A protein surface that combines strand backbone, hydrophobic side chains and clustered carboxylates poses a mixed chemical problem. A binder has to cover the nonpolar groups while replacing the hydrogen bonds to water that any buried polar group gives up. The site considered here, on a polymerase beta nucleotidyltransferase domain-containing protein from Bacteroidota, was such a surface, and the binder was a nanobody (VHH). All structures and binding outcomes were computational predictions, and none was measured.

The target sequence was: MIKLSIPPQKHFDHYLFGSILYSENPSDIDIAIIYDKKFISLQDAIHYRHKLIERLSEFTPLEIDTILLSKEEEIEVEFLSNAKHLKI

The starting nanobody was: QLQLVESGGGLVQPGGSLRLSCEASGSVSRIRFTAWYRQAPGKQRELVAWILTSGAIKYADSVKGRFTISRDNAKNTVYLQMNSLRPEDTAIYYCAAGLRGFSFSDLHWGKGTPVTVSS

Folding the sequences together gives this model.
Amino acid sequence: MIKLSIPPQKHFDHYLFGSILYSENPSDIDIAIIYDKKFISLQDAIHYRHKLIERLSEFTPLEIDTILLSKEEEIEVEFLSNAKHLKI
Amino acid sequence: QLQLVESGGGLVQPGGSLRLSCEASGSVSRIRFTAWYRQAPGKQRELVAWILTSGAIKYADSVKGRFTISRDNAKNTVYLQMNSLRPEDTAIYYCAAGLRGFSFSDLHWGKGTPVTVSS
Repeated sequence: MIKLSIPPQKHFDHYLFGSILYSENPSDIDIAIIYDKKFISLQDAIHYRHKLIERLSEFTPLEIDTILLSKEEEIEVEFLSNAKHLKI
Repeated sequence: QLQLVESGGGLVQPGGSLRLSCEASGSVSRIRFTAWYRQAPGKQRELVAWILTSGAIKYADSVKGRFTISRDNAKNTVYLQMNSLRPEDTAIYYCAAGLRGFSFSDLHWGKGTPVTVSS
């Protein structure tokens, strides 16, 4: 967990959420990936997500579960605004 | 192969109550996110409420204090209790779900259940 690092990627933001934020023994690692729809297509965001999961899986035996949303979807849904999260 | 079936819609007078149900079948163990959306004629679909398997809940401001979302895991059913209904709540109500690894652009949708609030 302490080795989990995500390099900055233009037009993407990454947030930890779920049990990893308050459990000593989380069952998996939950990551919300927010992209800027003005610059990144959905298809490119999905491709980036797959590559990110592949990279991160090399550093942990825990399953990495992602949720993908655009900045516009977050404004509508307020998923992160209503959940404990940590920007990474 | 996830299927979502809404029920409980109907015609009700202002101030009345309805309880909507969203029963899930198929890949139910993979559900992470369940939401109610609604769409009135001529308007864009809007979020009403969502619930995570963790128990986290969010309501749209227009329904806070009147609507309650809940889950019965034994029945694979998410409910929307709608109280103090107003004509502005008239819409087709849709259940939507996100499985593990979902994106908000690719939710699974039910067929909808119509709700009419009219005197």

Residues were numbered sequentially along each chain, without an antibody numbering scheme. In the starting model, the binder's CDR3 paired with the target strand at T66 and L68, and binder F104 lay against target I67, L69, E73, V77 and F79. From CDR2, W50 and L52 covered target V77, F79 and N82 between them, while binder R32, R100 and K58 formed salt bridges with acidic residues. Each mutant was compared with the parent sequence, meaning the best design at that point.

With G101N, in CDR3, predicted affinity rose. The glycine had used its backbone to hydrogen bond with target R49, D65 and T66. Asparagine preserved those bonds and added others to both the backbone and the side chain of T66, although binder R32 lost its salt bridge to target D30. A short amide appeared well suited to reinforcing the strand pairing, and this mutant became the parent sequence.

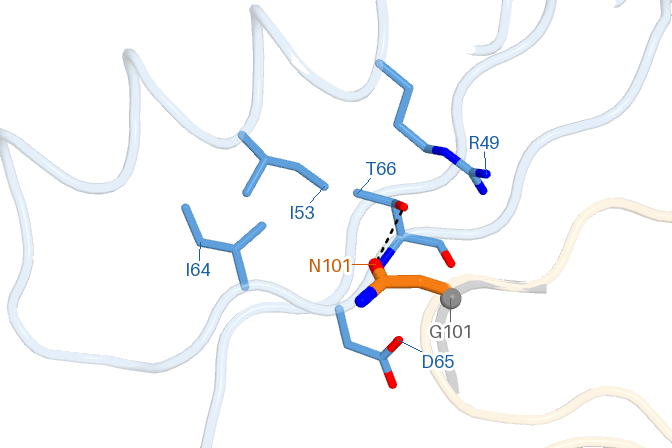
G101N is shown with the old side chain in gray, the new one in orange, and target R49, I53, I64, D65 and T66 in blue. In every panel, a dashed line is a polar contact in that particular model; the text counts only contacts that most of the models share.

The CDR3 mutation S105F caused a steep fall in predicted affinity. Serine had rested against target L42 and hydrogen bonded to E73. Phenylalanine has no hydroxyl and needs far more room, either of which could have mattered, but the mutant could not be placed reliably on the target, so its contacts remained unknown.

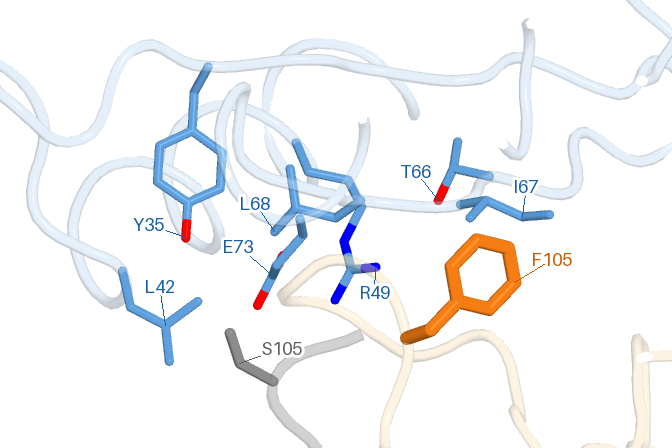
S105F is overlaid on the parent's pose, near target Y35, L42, L68 and E73.

T53Y, in CDR2, left predicted affinity about level. Threonine had made no persistent contact, whereas tyrosine reached target D30 with a hydrogen bond. That bond brought no evident benefit, perhaps because it only replaced one to water, and the parent sequence kept its threonine.

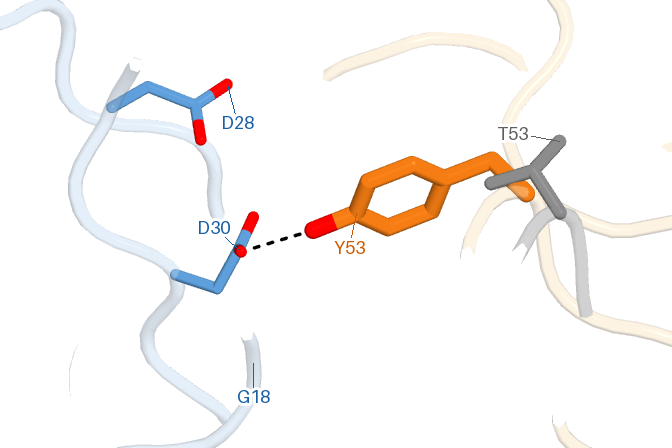
T53Y is shown beside target G18, D28 and D30.

Predicted affinity fell sharply with N101Y. The tyrosine leaned on target I53 and bonded to the backbone of I64, but the asparagine's bonds to target D65 and T66 disappeared. Binder R100 also lost its salt bridge to target D28, and binder F102 its backbone bond to target R49. The ring seemed to find its packing at the expense of the polar network along the strand.

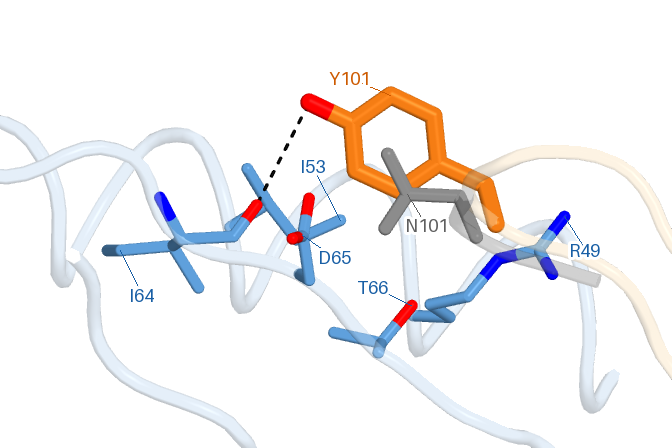
N101Y is shown among target R49, I53, I64, D65 and T66.

The CDR2 mutant K58Y was predicted to bind about as well as the parent sequence. Like lysine, tyrosine lay against target E78 and N82, but a hydrogen bond replaced the salt bridge to E78, and binder W50 lost its packing against target V77. The positive charge therefore appeared dispensable, though the mutation was not adopted.

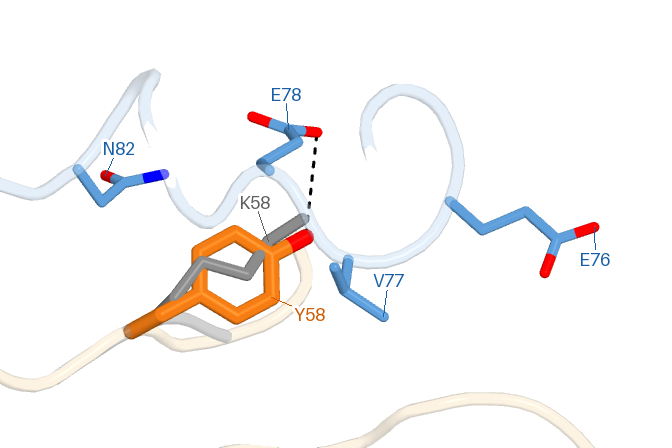
K58Y is shown with target E76, V77, E78 and N82.

F33L, in CDR1, raised predicted affinity. Neither phenylalanine nor leucine touched the target consistently, and the only changes elsewhere were losses of packing, between binder W50 and target V77 and between binder F104 and target E73. The contacts thus did not explain the gain, although a smaller residue might have let the neighboring loops settle differently. The parent sequence now carried G101N/F33L.

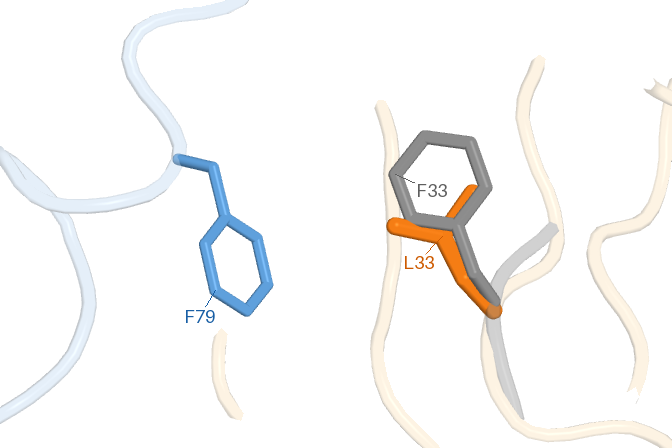
F33L is shown with target F79.

On this background, N101Y lowered predicted affinity. Tyrosine again met target I53, and this time the backbone pairing with T66 survived, but the amide's bonds to T66 and the backbone bond to D65 did not. Binder R100 gained a bond to the backbone of target I64 while losing its salt bridge to D28, and binder F102 and F104 lost contact with target R49 and F79, respectively. Added hydrophobic contact again seemed a poor exchange for the asparagine's hydrogen bonds.

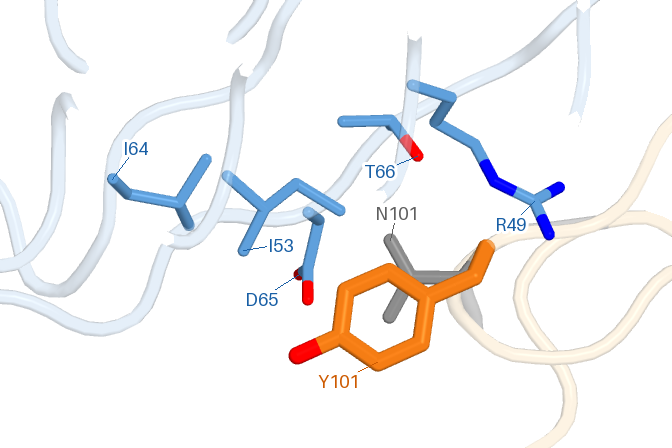
N101Y is drawn against target R49, I53, I64, D65 and T66.

A56S made no appreciable difference to predicted affinity. This CDR2 alanine only grazed target N82, and serine did the same, its hydroxyl finding no steady partner on the target. Alanine was retained.

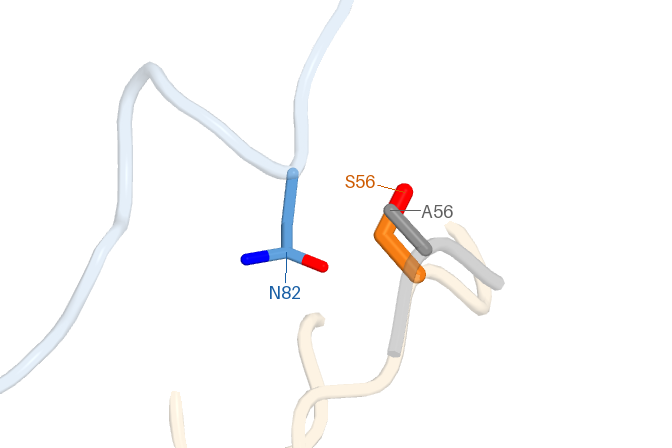
A56S is shown next to target N82.

With A56Q, predicted affinity also held steady. The longer side chain turned the glancing contact into a hydrogen bond with the backbone of target N82, while binder R100 ceased to pack against target E63. The similar results for alanine, serine and glutamine suggested a tolerant position at the rim, and the parent sequence was unchanged.

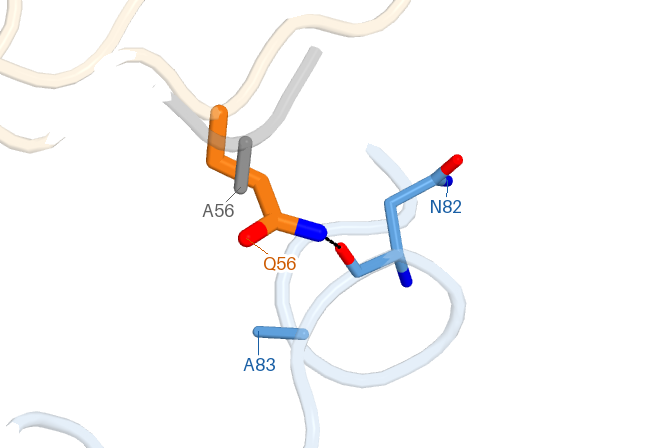
A56Q is shown next to target N82 and A83.

When T53Y was made in the G101N/F33L parent sequence, predicted affinity rose. Where threonine had lacked a stable contact, tyrosine hydrogen bonded to target D30 as before and now also set its ring against target F17. Binder F102 lost its backbone bond to target R49. The aromatic contact plausibly accounted for the gain, and since the two backgrounds differed only by F33L, the value of the tyrosine appeared to depend on that mutation. G101N/F33L/T53Y was carried forward.

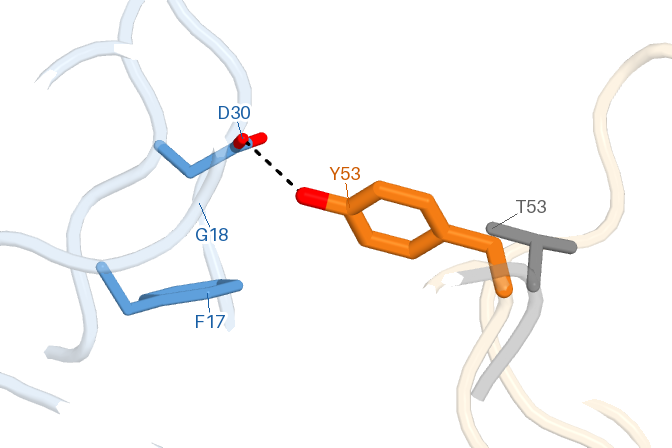
T53Y is shown with target F17, G18 and D30.

Y53S brought a fall in predicted affinity. The contacts with target F17 and D30 both vanished, and serine made no lasting ones in their place. Like threonine, it offered a hydroxyl but presumably lacked the reach to deliver it, as well as a ring to meet F17.

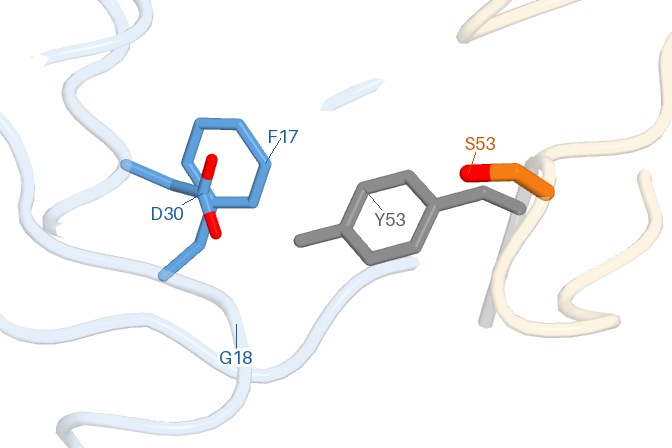
Y53S is shown with target F17, G18 and D30.

Predicted affinity dropped steeply for W50Q, in CDR2. In the parent sequence, tryptophan donated a hydrogen bond to the backbone of target V77 and lay against F79 and N82. Glutamine merely brushed V77, and the nanobody adopted a different pose. Although an amide can also donate a hydrogen bond, it lacks the broad, rigid face of the indole, which may have helped to fix the binder's orientation.

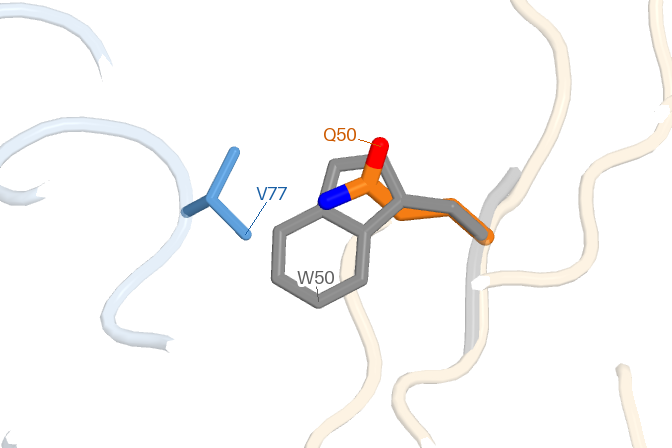
W50Q is shown near target V77, with the parent overlaid on the mutant's pose.

The CDR3 mutation S103L reduced predicted affinity. Leucine kept the serine's contact with target L68 and added one with I46. However, binder S105 lost its packing against target L42 and a hydrogen bond to E73, and binder K58 lost its bond to the backbone of target E76. The extra bulk probably shifted the loop enough to cost more than the new contact returned.

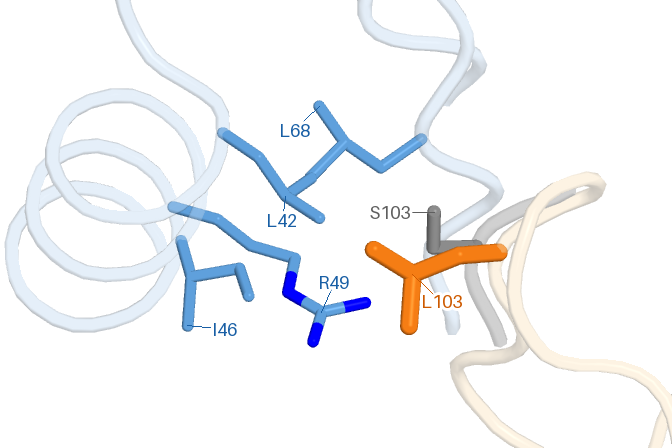
S103L is shown among target L42, I46, R49 and L68.

N101P produced a large fall in predicted affinity. The asparagine's hydrogen bonds gave way to faint contact with target R49 and T66. Binder S103 came away from target L68 and binder S105 lost its backbone bond to target E73, although binder F102 regained its bond to target R49. Proline has no backbone NH and restricts the conformation of the chain, which likely made it incompatible with the strand pairing here.

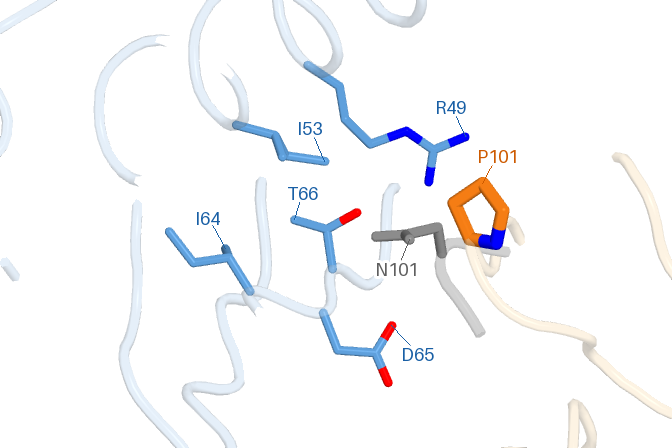
N101P is shown with target R49, I53, I64, D65 and T66.

For W50M, predicted affinity fell far below that of the parent sequence. Methionine still touched target F79, but it neither covered N82 nor bonded to the backbone of V77. The binder's framework residue L47 lost its contacts with target E76, and binder Y53 its bond to target D30, while binder F102 recovered its bond to target R49. Taken with W50Q, this suggested that neither a polar nor a hydrophobic flexible chain could replace an indole, which supplies a donor and a flat surface together.

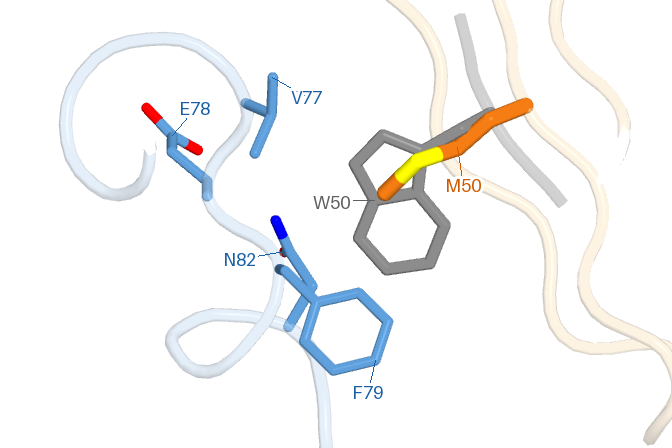
W50M is shown with target V77, E78, F79 and N82.

The reversion N101G lowered predicted affinity greatly. Glycine maintained the backbone bonds to target R49, D65 and T66, but the amide's bonds to T66 were gone, and binder F102 no longer paired with the backbone of that target residue. The asparagine side chain thus appeared to support the pairing of its neighbor as well as making bonds of its own, and the flexibility of glycine may have added to the cost.

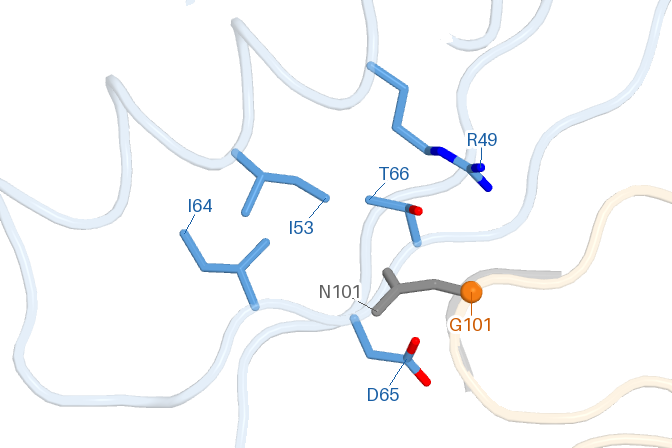
N101G is shown with target R49, I53, I64, D65 and T66.

R100S, in CDR3, left predicted affinity essentially unchanged. Arginine had lain along target E63 and D65 and formed a salt bridge with E63, whereas serine scarcely reached D65. Binder F102 regained its backbone bond to target R49. The salt bridge may have been worth little once the cost of desolvating its charges was paid. The mutation was not taken up.

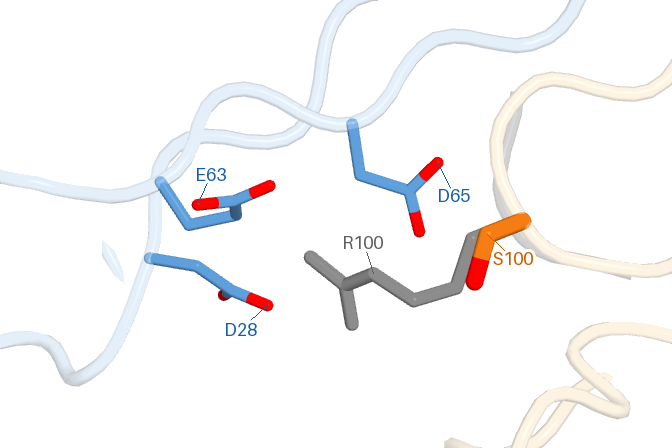
R100S is shown beside target D28, E63 and D65.

The best design overall was G101N/F33L/T53Y, which had a confidently modelled interface and a predicted affinity far above that of the starting nanobody.

Its sequence was: QLQLVESGGGLVQPGGSLRLSCEASGSVSRIRLTAWYRQAPGKQRELVAWILYSGAIKYADSVKGRFTISRDNAKNTVYLQMNSLRPEDTAIYYCAAGLRNFSFSDLHWGKGTPVTVSS

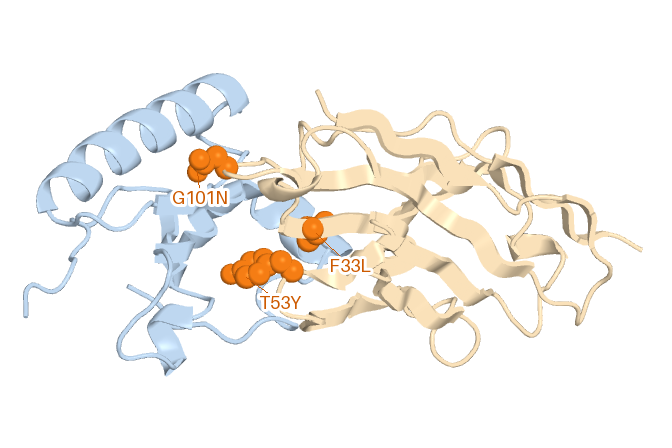
The whole complex is shown with the target in pale blue, the binder in pale orange, and the side chains introduced by G101N/F33L/T53Y as orange spheres.

Against this target, the predictions favored a binder whose CDR3 paired with the strand at target T66 and L68, with asparagine at binder position 101 adding side-chain bonds to T66. They favored tryptophan at binder position 50, spanning target V77, F79 and N82, and tyrosine at binder position 53, reaching target F17 and D30 when the binder also carried L33. Small serines were preferred to the bulky replacements tested at binder positions 103 and 105. Binder F102 and F104 covered the hydrophobic patch around target I67, although no mutation tested their contribution.

The changes to avoid, according to the predictions, were glycine, proline or tyrosine at binder position 101, loss of the aromatic ring at 50 or 53, and added hydrophobic bulk at 103 or 105. Binder positions 56, 58 and 100 tolerated the substitutions tried, even the removal of a salt bridge. Overall, the models rewarded hydrogen bonding along the target strand and well-placed aromatic rings bearing a polar group more than they rewarded individual charge pairs.